Redesigning a minibinder against a bacterial pyridoxamine 5'-phosphate oxidase N-terminal domain-containing protein

Target: MPSGPRRQAVRGGAAMFTQPMPWEGRSGGLSDREMAEFLAAPWNGRLATITPERTPHVTPVWYEYHPADRTIEIVARARSAFVRHIQADPHVAFHIADDVHLSHTRVLVEGTATIIEGPVAPHQSPRIRALVAKMVAKYIGPAGTEYAVRTDDRPRYLIRITPHKVTTWTGREWHPRYRRRE

Starting binder, 70 residues: MMTRDEIDDDLDALVDQAQELNQSIFKLQEQIASGELSEAEVAMAEHNIAELERQKAGVDARWRERLREY

The two are predicted to dock like this:
């Protein structure tokens, strides 16, 4: 993981955060436009679900963010264990993070997952078929269209995550505003 | 002769490989775009991207070949 941070030392008086920091990057939450731009890139999503044993479970997933209605869609194989988790308890968390840049841009979504359609093969659902094509192009690249066509008979669920709370951040964690001594 | 489930699993493994290669390319492209790499580091990253693209083309070709067998 190429995540070695380059950090500037936080100067004395940390409890006050009054020292100018040699900080060249932006720090703080994302605007709506910035969030949409970040989520359009092929960062992996991490979907947290609740198992029947009431324990956490996390699955890496492909996703599509819809800025107009602020929802996230996931296409799951019918065999995916997290689909059964969602059927029993729809509460989820969804996390997307840049693990390359020192800004460590990240989005946390807390909300509910709803099965909108399925299980159905993509050739039987124009909506699932279009979403699969979009996701394979995003995550696999230009050759993804062929992969989508060749897997057109594999049953999928269309899942929508509706956020109740969205937390975003970009920039170094020692921004003077947030570095207070308790 | 492979069963349909075995073919599906094998095709899934090849798609997973293609995705991992594409993710590696994307992350190298993001490193170049960051402006944090020296000229020598950019040249090495571009070389690595070209190699990863060759590997991905090979995975794509193997996927097509496997699919034609059934």
């Amino acid at each position: 993981m190429p995540s070695g941070p380059r950090r500037q030392a936080v100067r004395g008086g940390a409890a006050m955060f009054t020292q100018p920091m040699p900080w060249e990057g932006r720090s703080g939450g994302l605007s709506d436009r910035e969030m949409a731009e970040f989520l359009a890139a092929p960062w992996n999503g991490r979907l947290a679900t609740i198992t029947p044993e009431r324990t956490p479970h996390v699955t890496p997933v492909w996703y599509e963010y819809h800025p107009a209605d602020r929802t996230i869609e996931i296409v799951a194989r019918a065999r995916s264990a997290f689909v059964r988790h969602i059927q029993a308890d729809p509460h989820v968390a969804f996390h997307i993070a840049d693990d390359v840049h020192l800004s460590h841009t990240r989005v946390l979504v807390e909300g509910t997952a709803t099965i909108i359609e399925g299980p159905v093969a993509p050739h039987q659902s124009p909506r699932i078929r279009a979403l699969v094509a979009k996701m394979v192009a995003k995550y696999i690249g230009p050759a993804g269209t062929e992969y989508a066509v060749r897997t057109d008979d594999r049953p999928r669920y269309l899942i929508r995550i509706t956020p109740h709370k969205v937390t975003t951040w970009t920039g170094r964690e020692w921004h003077p505003r947030y570095r207070r001594r308790e | 002769m492979m069963t349909r489930d075995e073919i599906d699993d094998d095709l899934d493994a090849l798609v997973d490989q293609a995705q991992e290669l594409n993710q590696s390319i994307f992350k190298l492209q993001e490193q170049i775009a960051s402006g944090e790499l020296s000229e020598a580091e950019v040249a090495m990253a571009e070389h690595n991207i070209a190699e990863l693209e060759r590997q991905k083309a090979g995975v794509d070709a193997r996927w097509r070949e496997r699919l034609r067998e059934y």

The target site runs from a basic patch (R77, R79, R154), across a largely nonpolar middle (W62, Y139, I140, Y147), to loops bearing A41 to N44 and D99 to L102. The binder lays its first helix along this stretch and its second beside target E146 and R150. All structures and binding outcomes are computational predictions, presumably reasonable but not measured. Each mutant is made from the baseline, the best design so far, and every change is in the binder.

Problem. In the first helix, D9 pairs with target R79, K27 pairs with target D99, and F26 rests on target A41, P42 and W43. Does D9G+F26Y+K27E tighten or loosen the modelled complex?

Solution. It loosens it greatly, leaving no reliable pose, and is dropped. Glutamate may repel target D99, while glycine forfeits a salt bridge and may destabilize the helix.

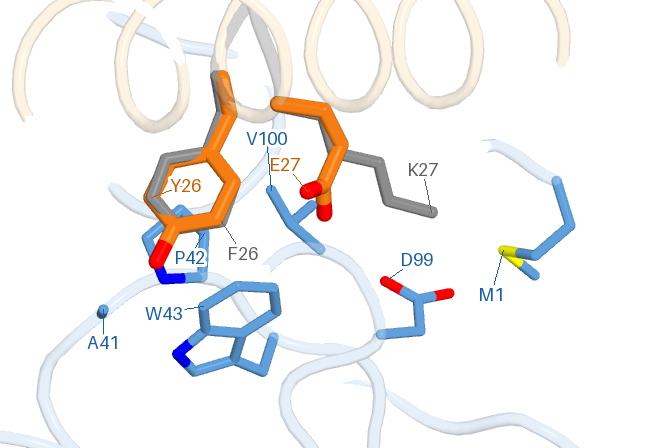
K27E and F26Y are laid onto the earlier pose near target W43 and D99, with old side chains gray, new ones orange and target residues blue. In every panel, a dashed line is a polar contact in that particular model; the text goes by what most predictions agree on, which may be fewer bonds.

Problem. V15 and A18 lie against target Y147, V15 also meets target I140, and loop residue E36 grazes target L102. What is the predicted outcome of V15T+A18S+E36Q?

Solution. No meaningful shift, so the baseline stays. T15 meets target W62, S18 brushes target I140, and Q36 has no lasting partner. Small polar groups seem tolerable at 15 and 18.

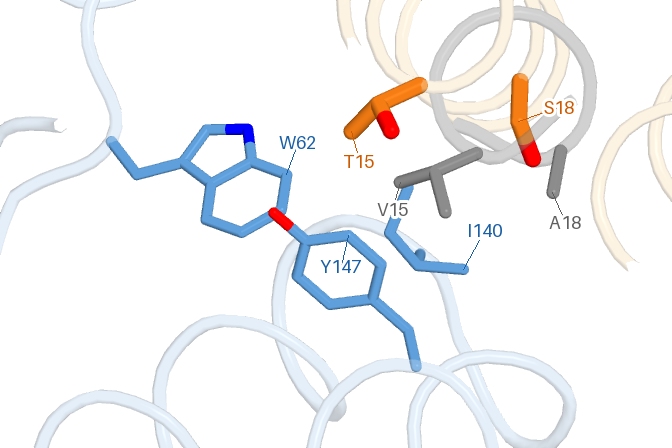
V15T and A18S appear with target W62, I140 and Y147.

Problem. D12 forms salt bridges with target R77, R79 and R154, and F26 covers target A41 to W43. Does D12N+F26W weaken or strengthen the predicted grip?

Solution. It strengthens it and becomes the baseline. N12 hydrogen-bonds to target R77, binder D8 takes up target R79 and R154, and W26 covers the same loop. Its larger ring may fit better, though neither change is tested alone.

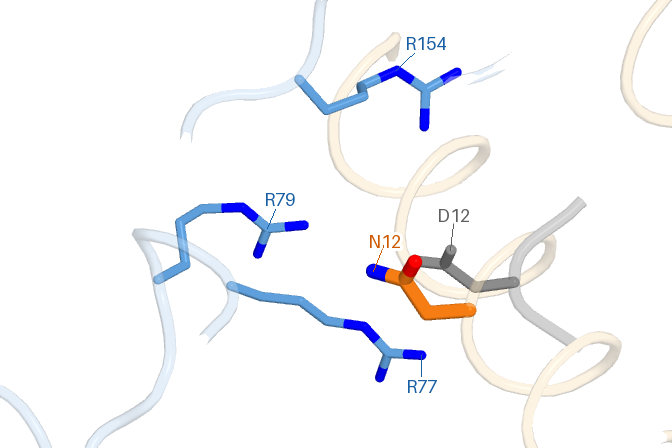
D12N appears with target R77, R79 and R154.

Problem. N12 bonds to target R77, V15 touches target W62 and Y147, and N22 bonds to the backbone of target Y139. After N12Q+V15Y+N22L, how well is the binder expected to bind?

Solution. Far less well, and the mutant is discarded. No dependable pose emerges, but tyrosine may crowd the middle of the site, and leucine's side chain cannot hydrogen-bond.

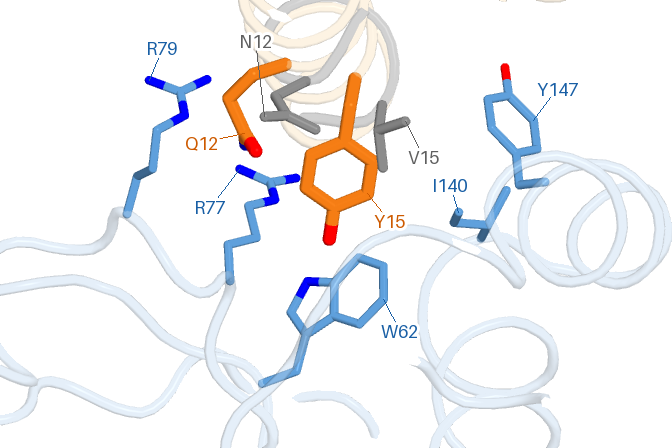
V15Y and N12Q are laid onto the earlier pose near target W62, R77 and Y147.

Problem. D8, early in the first helix, pairs with target R79 and R154. Is predicted binding lost with D8N?

Solution. No, it is preserved, and the baseline stands. N8 leans on target R154, which gains a salt bridge from binder D5, perhaps in compensation.

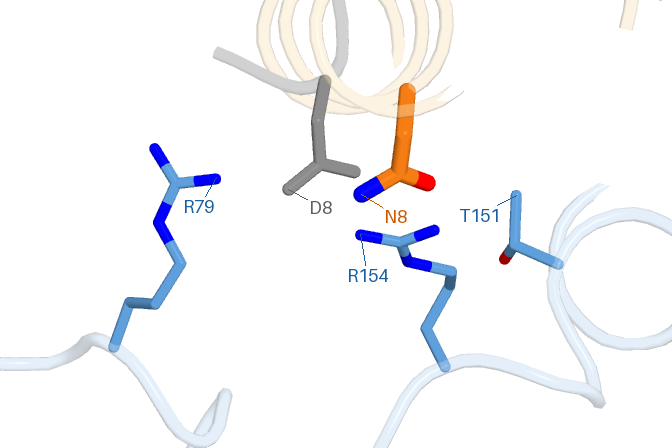
D8N appears with target R79, T151 and R154.

Problem. N12 bonds to target R77, Q19 contacts target N44, W62 and Y139, and N22 lies on target Y139 and I140. Going by the model, would I regret ordering N12D+Q19H+N22H?

Solution. No, predicted binding improves, and all three changes are kept. D12 regains the basic patch. H19 hydrogen-bonds to target N44 and W62, and H22 to the backbone of target K138. Histidine may suit this aromatic surface by combining a flat ring with polar atoms, but the restored charge could matter as much.

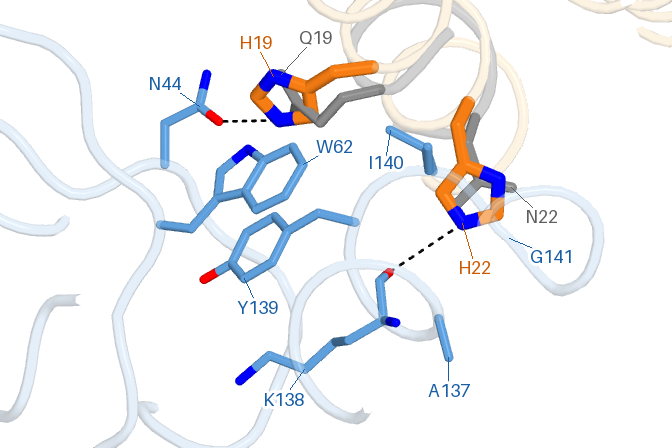
Q19H and N22H appear near target N44, W62, K138 and Y139, with the old binder laid onto the new pose.

Problem. D9 pairs with target R79, while D16 has no steady partner. Does D9Y+D16W tighten or loosen the modelled complex?

Solution. Neither, so the baseline remains. W16 settles against target P60 and W62, while Y9 only skims target R79. The added packing may offset the lost salt bridge.

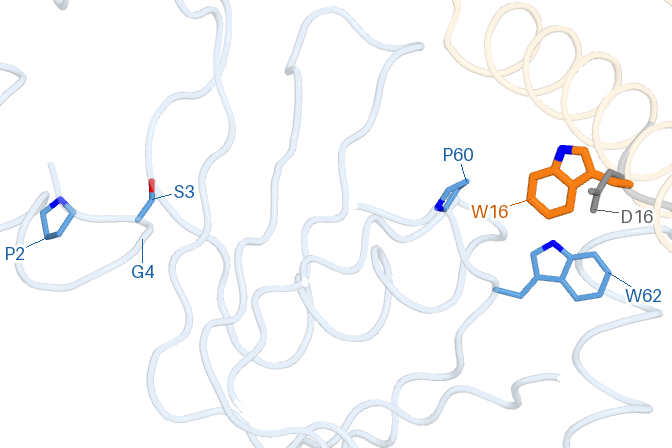
D16W appears with target P60 and W62.

Problem. In this baseline, D8 reaches target R77, R79 and R154. What is the computed outcome of D8N here?

Solution. No real shift, and D8 stays. N8 still touches target R154, and binder D16 pairs with target R77, again suggesting that nearby acids can stand in.

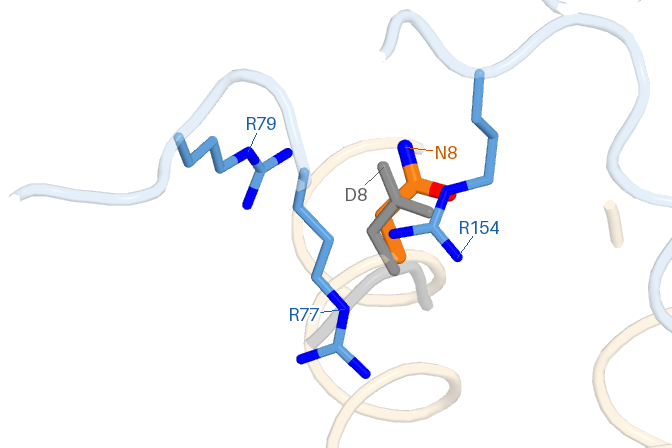
D8N appears with target R77, R79 and R154.

Problem. R68, late in the second helix, hardly reaches target R150. Does R68D weaken or strengthen the predicted grip?

Solution. It strengthens it and is carried forward. D68 forms a salt bridge with target R150. This lone change earns the credit, probably because an opposite charge replaces a like one.

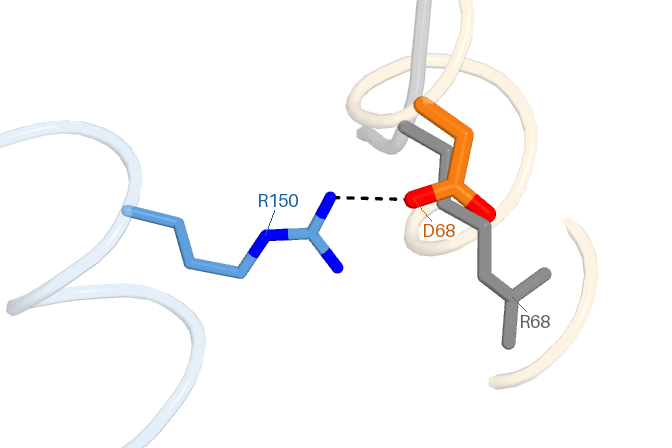
R68D appears with target R150.

Problem. D5 grazes target R79, A18 sits against target I140, and E36 rests on target L102. After D5T+A18H+E36D, how well is the binder expected to bind?

Solution. Much less well, so the baseline holds. T5 has no stable contact, D36 scarcely reaches target L102, and H18 presses on target I140 and A143. Binder H22 loses its bond to target K138 and V15 leaves target W62, so bulk at 18 may disturb its neighbours.

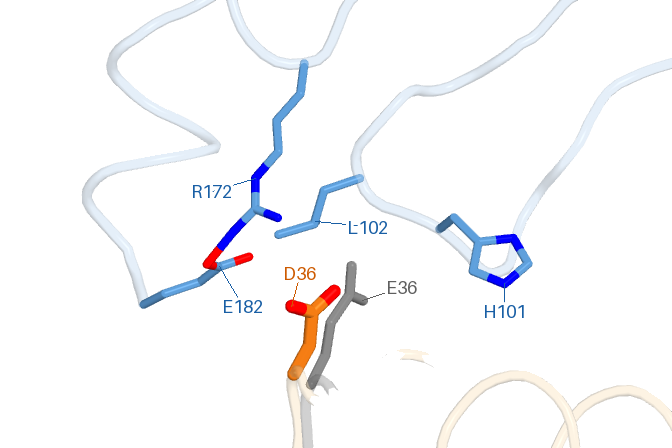
E36D appears with target H101 and L102.

Problem. D5 brushes target R79, W63 in the second helix covers target A143, E146 and Y147, and terminal Y70 skims target R154. Is predicted binding lost with D5E+W63M+Y70R?

Solution. No, it is gained, giving a new baseline. E5 has no steady partner, and M63 keeps target Y147. R70 pairs with target D153, touches target T151 and bonds to the backbone of target R150. These contacts plausibly outweigh its closeness to positive target R154, though its contribution is not isolated.

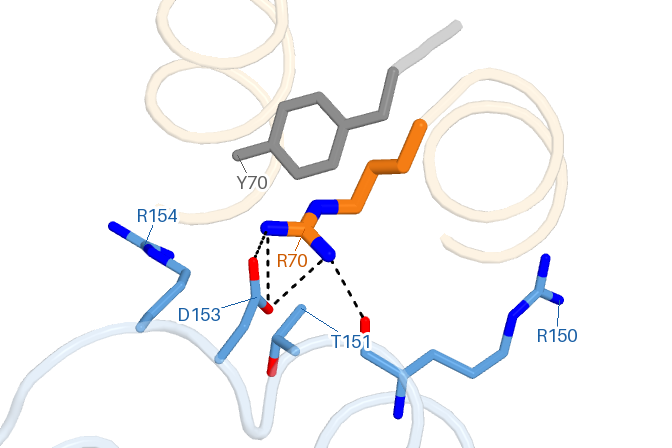
Y70R appears with target R150, T151, D153 and R154.

Problem. D12 engages the basic patch, K27 pairs with target D99, and L67 lies across target E146, Y147 and R150. Would I regret ordering D12P+K27R+L67K?

Solution. Probably, since predicted binding gets far worse, and it is not kept. The pose shifts. R27 retains target D99, but P12 merely grazes target R154 and K67 keeps only target R150. Proline likely distorts the helix as well as removing a charge.

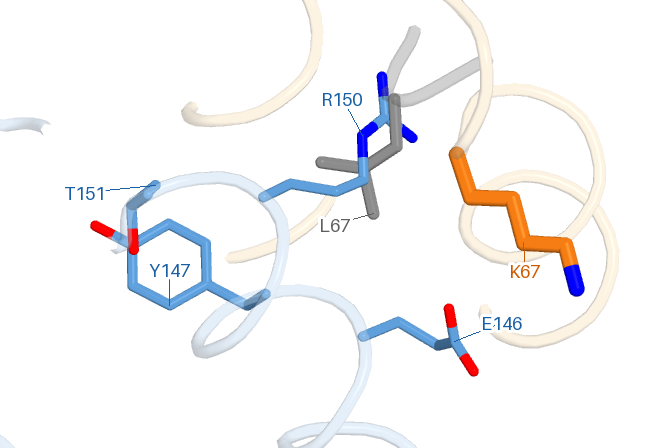
L67K appears with target E146, Y147 and R150.

Problem. E36 touches target L102, R64 pairs with target E146, and R70 holds target R150, T151 and D153. Does E36P+R64Q+R70K tighten or loosen the modelled complex?

Solution. It loosens it and is set aside. P36 finds target R180, but Q64 and K70 make only glancing contact with the former partners. The lost salt bridges may be responsible, with lysine apparently unable to reproduce arginine's reach and bonding.

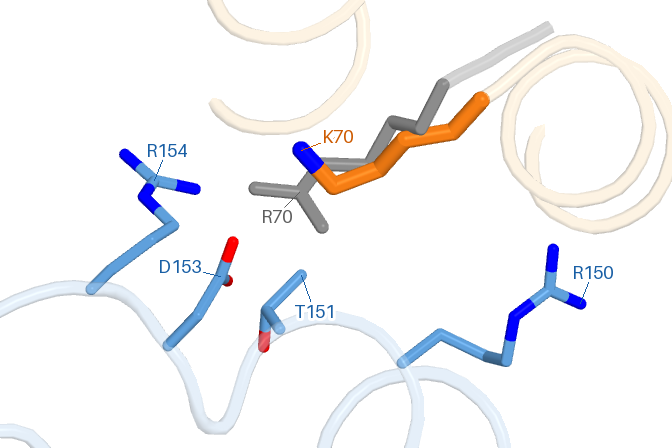
R70K appears with target R150, T151 and D153.

Problem. D8 now pairs with target R154 alone. What is the predicted outcome of D8N in this setting?

Solution. Essentially no shift, and the baseline is retained. N8 stays against target R154 without the salt bridge, so this charge seems dispensable.

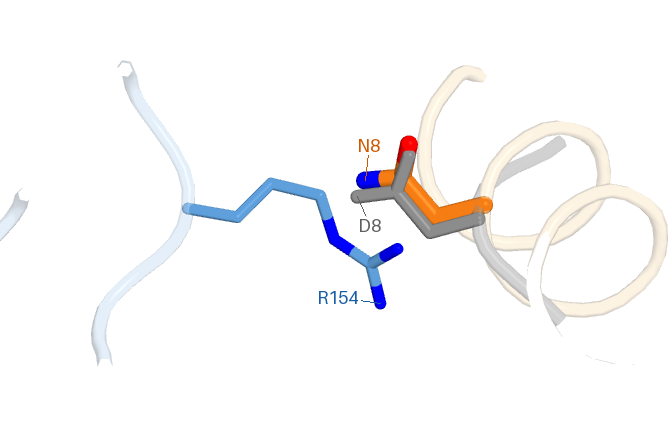
D8N appears with target R154.

Problem. R4 pairs with target D153, D12 engages the basic patch, and E30 rests on target H101. Does R4N+D12S+E30D weaken or strengthen the predicted grip?

Solution. It weakens it and is not adopted. N4 loses contact, S12 hydrogen-bonds to target R77 and R154, and D30 bonds to target H101. Lost charge pairing is a plausible cause, although an earlier mutant improved with neutral N12, so the contacts do not settle it.

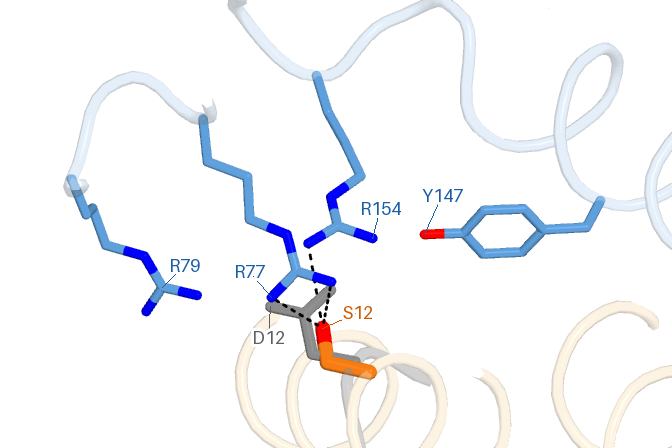
D12S appears with target R77, R79 and R154.

Problem. D8 pairs with target R154, and V15 sits against target W62 and Y147. After D8Y+V15M, how well is the binder expected to bind?

Solution. Less well, so neither change is kept. Y8 contacts target T151, D153 and R154, and M15 meets target I140 and Y147. Binder M63 and L67 both lose target Y147, suggesting that the added bulk displaces the second helix.

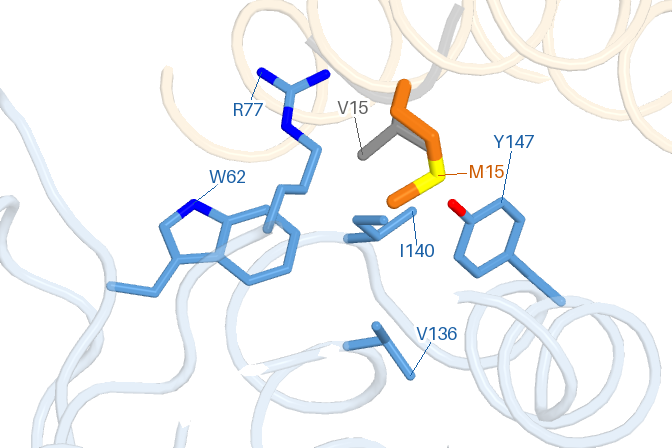
V15M appears with target W62, I140 and Y147.

The best design carries D5E+Q19H+N22H+F26W+W63M+R68D+Y70R. It is predicted to bind far better than the start, with a confidently modelled interface.

Final binder: MMTREEIDDDLDALVDQAHELHQSIWKLQEQIASGELSEAEVAMAEHNIAELERQKAGVDARMRERLDER

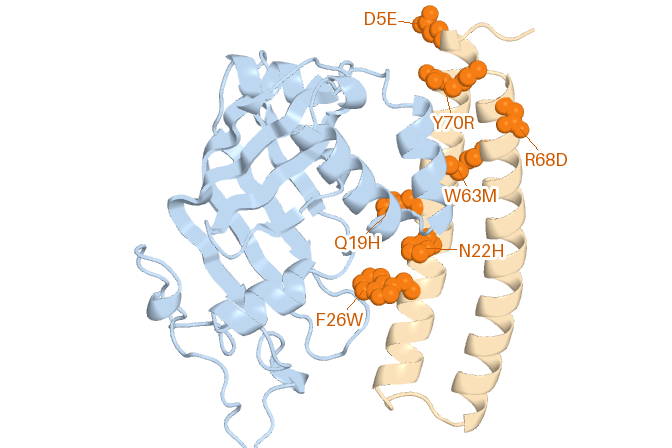
The final complex has the target pale blue, the binder pale orange and side chains that differ from the start as orange spheres.

The predictions favor acidic binder residues facing the target's basic patch, centred on D12 and supported by D9 and D16, with the charge at 8 optional. In the middle they favor small side chains at binder positions 15 and 18 and hydrogen-bonding rings at 19 and 22. Along the target loops, they favor binder W26 against target A41 to W43 and a positive residue at 27 facing target D99.

Toward the binder's C terminus, the preferred pattern is nonpolar 63 and 67 on target Y147, arginines at 64 and 70 for target E146 and D153, and an acid at 68 for target R150, the only gain traced to a single change. The features to avoid, each inferred from combined changes, are bulk at 15 or 18, glycine or proline within the first helix, an acid at 27, and loss of the polar contacts at 22 and 70.